Researcher: This site on TsaE, the bacterial tRNA threonylcarbamoyladenosine biosynthesis protein, mixes exposed hydrophobic side chains with acidic ones. A nanobody has to cover the first kind without stranding the charges of the second.

The target is: MLTIGSTDAMQRLGQRLADAARPGDTIALSGDLGAGKSTLARMILNALGFAGEVPSPTFALILPYDPPEVRIPVIHADFYRLDGAMELEELGLDAGDPALLIAEWPERVGGLAGPDTLELRITGSDASERRIDAQPGHNWQARWQQIAGELS

The starting nanobody is: AVQLQASGGGFVQPGGSLRLSCAASGFTSSNYIIGWFRQAPGKEREFVSYITSRRNFTYYEDSVKGRFTISRDNSKNTVYLQMNSLRAEDTATYYCAAKEVGSGDLDEFPYWGQGTQVTVSS

In silico complex, binder last:
């Protein structure tokens, strides 16, 4: 469990996640509406080089980003409108895709779990404090331990 | 400015097919989304389908899945909506709409074309 006490601390988390992410990874962001999922997704994309406004993909579901706009391919997805019946494969997001997947509302779709998935649950709606509960997949365990140690 | 021109509507019997076209121009970004919406008389406008300019990701409203197919032709800057197995409840004015990624616009679809009428009746 990691405590984030400011916008600057959330931005540092976004930077560390961007530095650690590899093509083909998933970062799955869960939490209630307003918990900071979209804020963290924007900070990761900004840290990967995207200079423009990052839209919420809630209605569009899936927005791809490619180099040189970002330094690795990224798919930003928001599954809020799904009811849990769909699988990632049906959306065109298969395991062989070389993009980093940043997924909001991961519980609304099947197929996100795996060794290359970092699950982050964000709680707290106070403007000054958030908690991050992590479930790193096997290939994320060492990277997450280092990120959490550097930020605590 | 982004400009959109929808066309291809018409009258068709139940079970028939139509293909709508959305000619798009004026994008300042190569990363954009084009969607189809429809509005029947006395009803709220509803989402039908979208396609992304990159990697052609698509999504469909449940009521049209398996019957409608959205596609892009980059060489003509045109998005198509192929509508098969048409039903009376598909009767509506159809609109195409767009958003540019990174533009700063807060609306999900700030740009809209004129509607084209689709009428399905025997």
């Amino acid at each position: 469990m990691l405590t984030i006490g400011s916008t600057d601390a959330m931005q540092r988390l976004g930077q560390r996640l961007a530095d650690a992410a590899r093509p083909g990874d998933t970062i799955a962001l869960s939490g209630d509406l307003g918990a900071g999922k979209s804020t963290l997704a924007r900070m990761i994309l900004n840290a990967l080089g995207f200079a423009g406004e990052v839209p919420s993909p809630t209605f569009a579901l899936i927005l791809p980003y490619d180099p040189p706009e970002v330094r690795i391919p990224v798919i930003h997805a928001d599954f809020y409108r799904l009811d849990g019946a769909m699988e990632l494969e049906e959306l065109g997001l298969d395991a062989g895709d070389p993009a980093l997947l940043i997924a909001e509302w991961p519980e609304r779709v099947g197929g996100l779990a795996g060794p290359d998935t970092l699950e982050l649950r964000i709680t707290g709606s106070d403007a000054s404090e958030r908690r991050i509960d992590a479930q790193p997949g096997h290939n994320w365990q060492a990277r997450w331990q280092q990120i959490a140690g550097e930020l605590s | 400015a982004v400009q959109l021109q929808a066309s291809g509507g018409g009258f068709v019997q139940p079970g028939g097919s139509l293909r709508l076209s959305c000619a798009a121009s004026g994008f300042t970004s190569s990363n954009y989304i084009i969607g189809w919406f429809r509005q029947a008389p006395g009803k709220e406008r509803e989402f039908v389908s979208y396609i992304t300019s990159r990697r052609n990701f698509t999504y469909y409203e449940d009521s049209v899945k398996g019957r409608f197919t959205i596609s892009r032709d980059n060489s003509k800057n045109t998005v198509y909506l192929q509508m098969n197995s048409l039903r009376a409840e598909d009767t509506a004015t159809y609109y195409c709409a767009a958003k540019e990624v990174g533009s700063g616009d807060l609306d999900e679809f700030p740009y809209w074309g004129q509607g084209t009428q689709v009428t399905v009746s025997s």

Modeller: All structures and binding effects here are computed rather than measured. Each variant is compared with the template, the best design so far. Numbering is sequential along each chain.

Researcher: Binder Gly102, in CDR3, makes a backbone-to-backbone hydrogen bond with target Glu53. What does G102M do?

Modeller: The modelled interface holds about level, so glycine stays. Methionine gives up that bond and lies against target Phe50 and Glu69, perhaps an even trade.

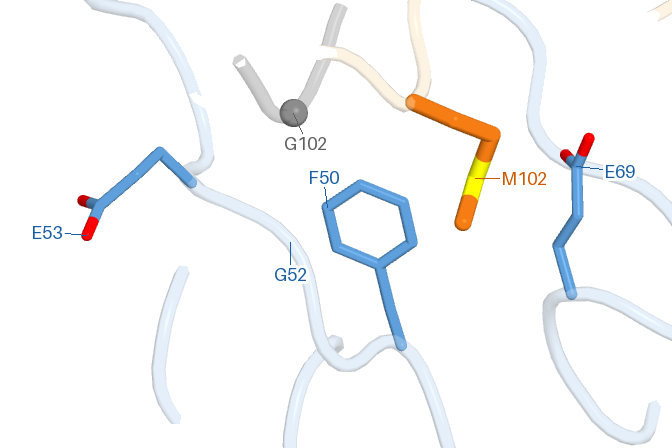
G102M near target Phe50, Glu53 and Glu69, with the old residue gray, the new one orange and the target's residues blue. Dashes in these pictures mark polar contacts in a single prediction; the discussion ignores those that don't recur across predictions.

Researcher: And I33V in CDR1, where isoleucine touches target Leu63?

Modeller: It is favored by the calculation and becomes the template. Valine touches target Ala60 instead, and binder Tyr50 moves its hydrogen bond from the target backbone at Ala60 to Leu61. The smaller side chain may let the surfaces settle together, but the same Tyr50 shift accompanies G102M without benefit.

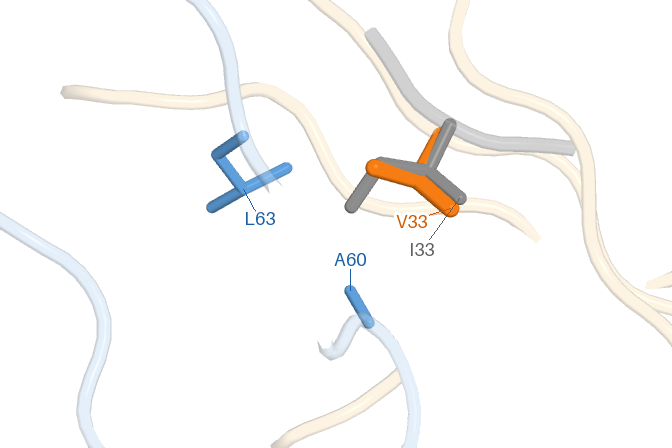
I33V with target Ala60 and Leu63.

Researcher: Binder Lys99 in CDR3 rests on target Pro55. How does K99M fare?

Modeller: The modelled interface improves, and the mutation is carried forward. Methionine meets the same proline, probably supplying a nonpolar contact without the cost of partly burying a charge.

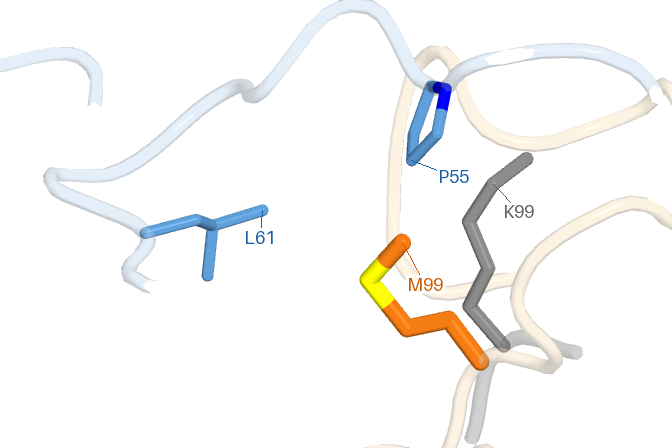
K99M beside target Pro55 and Leu61.

Researcher: In CDR2, Arg55 lies against target Pro64 and forms a salt bridge with target Asp97. What about R55G?

Modeller: The calculation strongly disfavors it, so arginine stays. No reliable binding arrangement emerges from which to read contacts. Glycine cannot supply the packing or the charge, and may also loosen the loop.

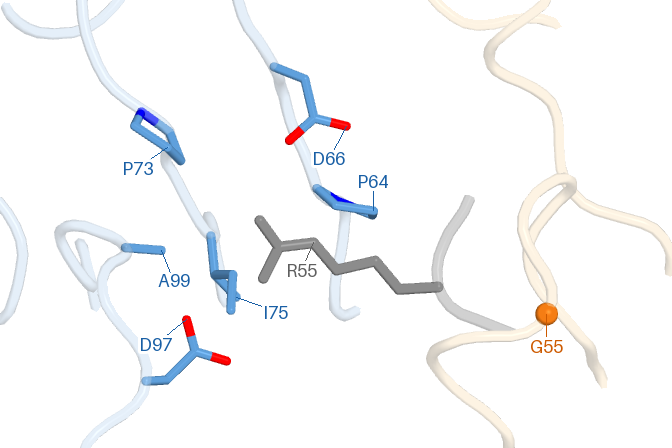
R55G laid onto the template's pose, near target Pro64, Asp66 and Asp97.

Researcher: What does G102R do to the glycine that bonds with target Glu53?

Modeller: The modelled interface deteriorates, and the template stands. Arginine only grazes Glu53, so the backbone bond seems to be lost with little in return.

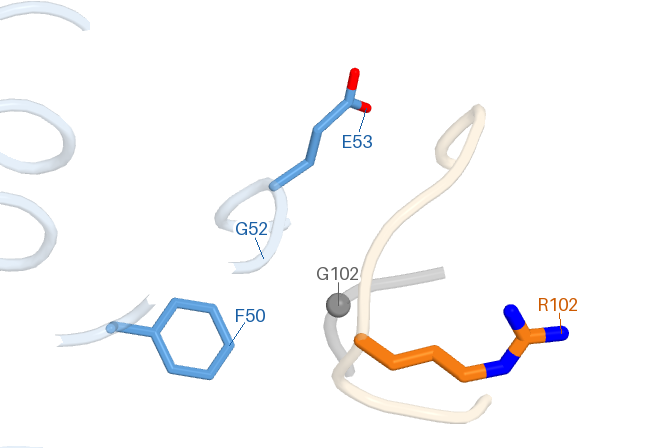
G102R with target Phe50, Gly52 and Glu53.

Researcher: Leu106 in CDR3 has no consistent contact with the target. Does L106M matter?

Modeller: The calculation shows no real preference, so leucine remains. Methionine reaches target Glu53, but a nonpolar touch on an acidic residue may be worth little.

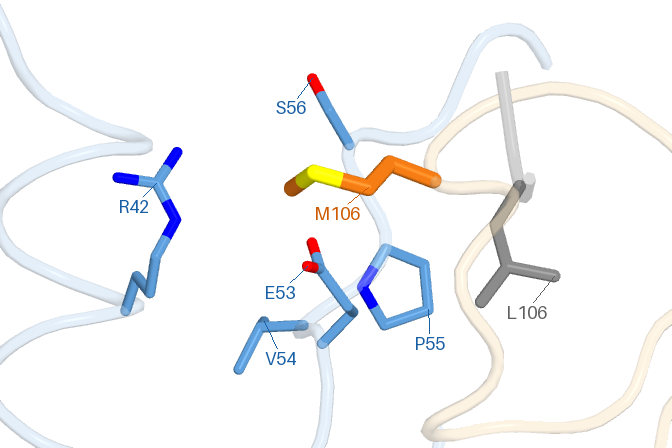
L106M near target Glu53, Val54 and Pro55.

Researcher: What about R55M, replacing the arginine that contacts target Pro64 and Asp97?

Modeller: It is heavily disfavored by the calculation and set aside. Methionine keeps the Pro64 contact and adds target Ile75, but the salt bridge goes, and binder Phe57 loses touch with target Gly92. Packing apparently cannot replace positive charge here.

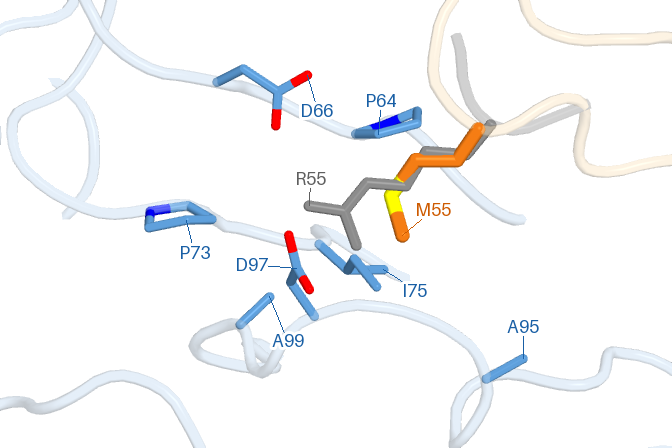
R55M among target Pro64, Ile75 and Asp97.

Researcher: Tyr50 in CDR2 now covers target Ala60 and Leu61 and hydrogen-bonds to the backbone of target Ile62. How does Y50R compare?

Modeller: The modelled interface is about as good, and tyrosine is retained. Arginine sits on Ala60 and bonds to its backbone. Either residue can pair packing with a backbone hydrogen bond, which may explain the tolerance.

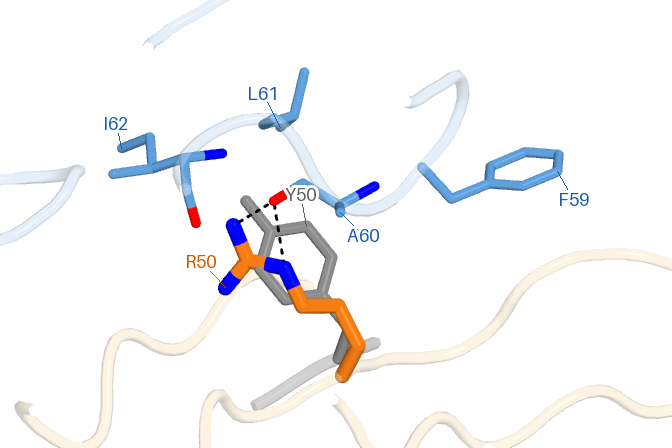
Y50R alongside target Ala60, Leu61 and Ile62.

Researcher: Val101 in CDR3 nestles against target Pro55 and Tyr65. What happens with V101Q?

Modeller: The modelled interface deteriorates sharply, so valine stays. The variant cannot be placed on the target with confidence. A longer, polar side chain is plausibly a poor match for those two rings.

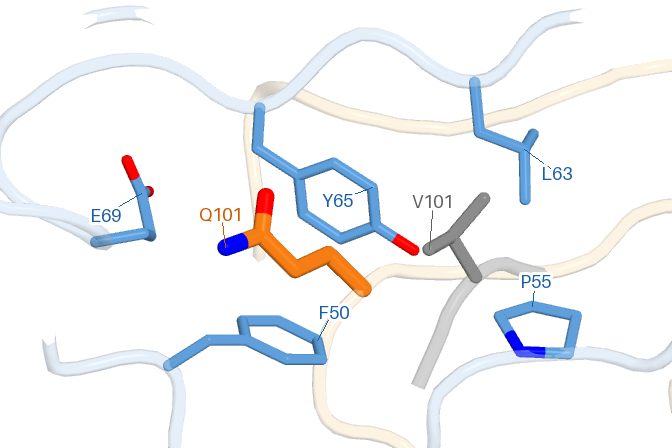
V101Q with target Pro55, Leu63 and Tyr65.

Researcher: Arg54 in CDR2 touches target Pro64 and forms a salt bridge with target Glu69. And R54K?

Modeller: This variant is favored by the calculation and takes over as the template. Lysine keeps the Pro64 contact but lacks the salt bridge, while binder Asn31 gains contact with Glu69. A slimmer cation may leave its neighbors more room, though the contacts do not clearly explain the gain.

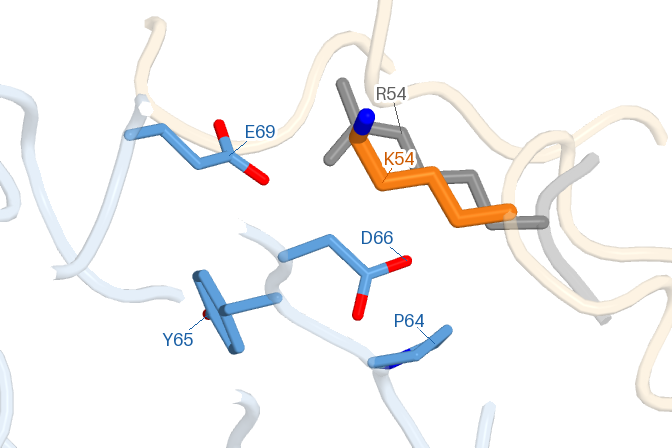
R54K near target Pro64, Asp66 and Glu69.

Researcher: Binder Gly102 still pairs with the backbone of target Glu53. What does G102Y give?

Modeller: A large deterioration in the modelled interface, so glycine is kept. Tyrosine leans on target Phe50 and Gly52 without that bond. Elsewhere, binder Asn31 loses target Glu69, binder Phe37 loses target Phe59, and binder Glu108 loses its bond to the backbone of target Ala60. All three replacements forfeit the Glu53 bond, but the rigid ring may also displace the binder in a way that flexible methionine avoids.

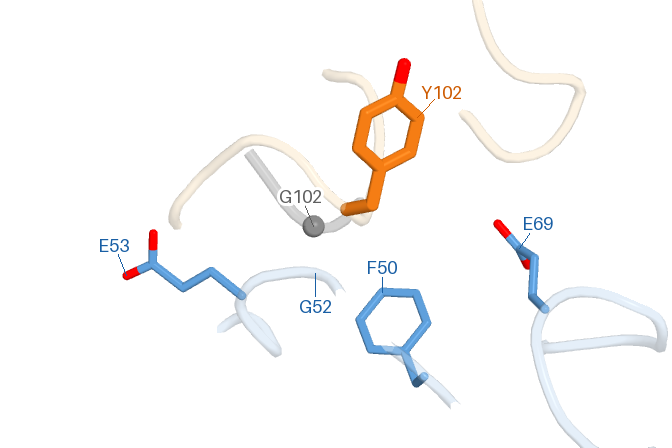
G102Y beside target Phe50, Gly52 and Glu53.

Researcher: How about K54D, where the binder's lysine rests on target Pro64?

Modeller: The calculation disfavors it by a wide margin, and lysine stays. Aspartate still touches Pro64 but also comes up against target Asp66. Repulsion between like charges is the likely cause, and neither arginine nor lysine would face it.

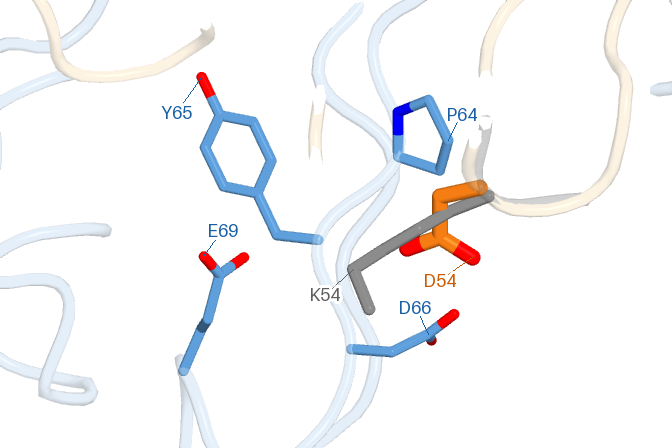
K54D with target Pro64, Asp66 and Glu69.

Researcher: And L106D, at the binder leucine that has no regular partner on the target?

Modeller: The modelled interface improves, and the mutation joins the template. Aspartate has no regular partner either, so contacts do not explain the result. An effect on the loop's shape or solvation is possible.

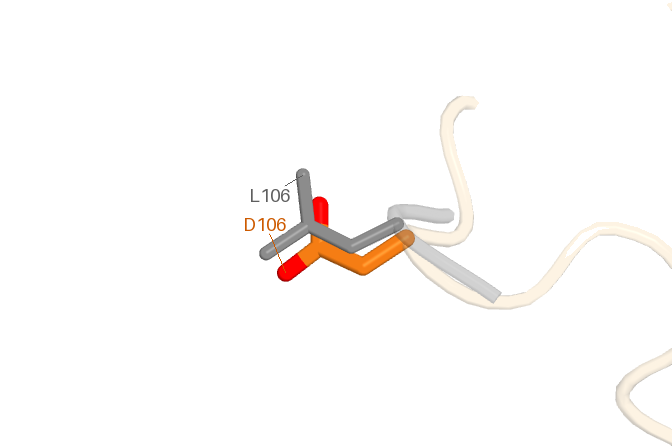
L106D, with no target residue close enough to be drawn.

Researcher: In this template, binder Arg55 touches target Pro64 and forms salt bridges with both Asp66 and Asp97. What does R55G do here?

Modeller: Again it is strongly disfavored by the calculation and dropped. The complex is too uncertain to describe, presumably because glycine offers nothing to either aspartate.

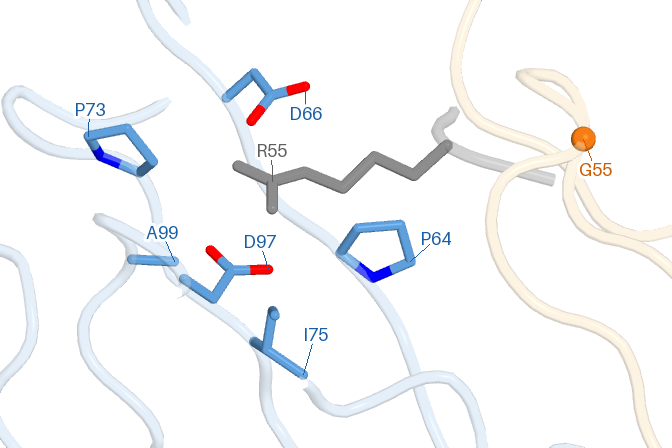
R55G superimposed on the template's pose, with target Pro64, Asp66 and Asp97.

Researcher: What if that arginine, with the same three partners, is changed by R55D?

Modeller: The modelled interface deteriorates severely, leaving the template unchanged. There is no dependable placement, but a carboxylate would be expected to repel target Asp66 and Asp97. Together with glycine and methionine, this suggests a need for positive charge.

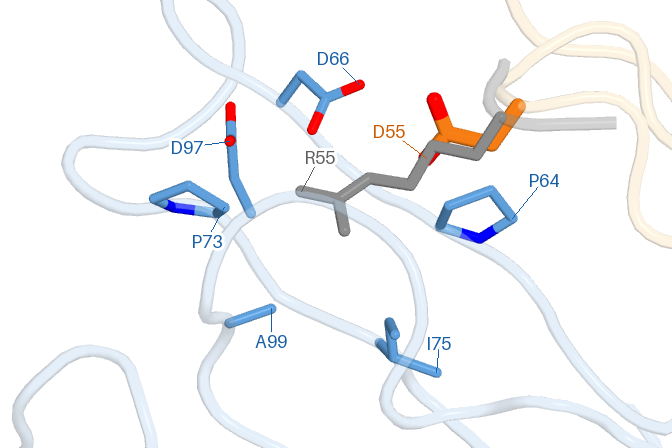
R55D near target Pro64, Asp66 and Asp97.

Researcher: Which design comes out best overall?

Modeller: The one carrying I33V, R54K, K99M and L106D. The calculation favors it greatly over the start, and its interface is predicted with confidence.

Its sequence is: AVQLQASGGGFVQPGGSLRLSCAASGFTSSNYVIGWFRQAPGKEREFVSYITSKRNFTYYEDSVKGRFTISRDNSKNTVYLQMNSLRAEDTATYYCAAMEVGSGDDDEFPYWGQGTQVTVSS

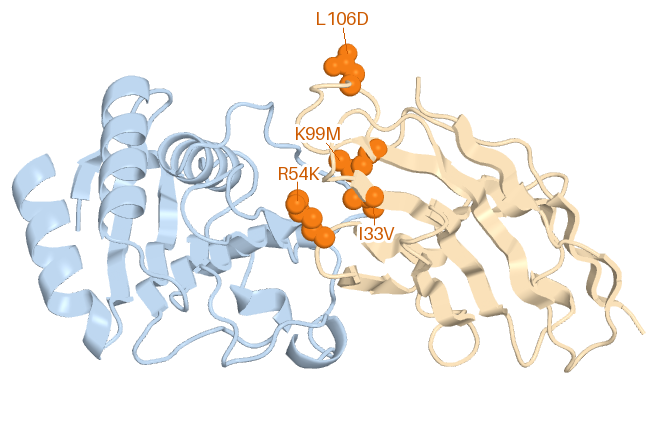
The whole final complex, with the target pale blue, the binder pale orange and the side chains that differ from the start as orange spheres.

Researcher: So what does this target want from a binder?

Modeller: The predictions favor hydrophobic packing with positive charge facing the acidic patch. Binder Phe37, Phe47 and Phe109 surround target Phe59, binder Phe57 and Tyr59 cover nonpolar target residues including Leu61 and Ile62, and binder Glu108 bonds to the target backbone from Thr58 to Ala60. None of these is varied, so their importance is inferred from contacts alone.

Among the varied binder positions, the predictions favor arginine at 55 for target Asp66 and Asp97, lysine at 54, and nonpolar side chains at Val33, Met99 and Val101. Position 50 accepts tyrosine or arginine, both of which bond to the target backbone. Glycine suits 102, with methionine tolerated, and aspartate is preferred at 106 for unclear reasons. The predictions argue against aspartate at 54 or 55, removing the charge at 55, glutamine at 101, and arginine or especially tyrosine at 102.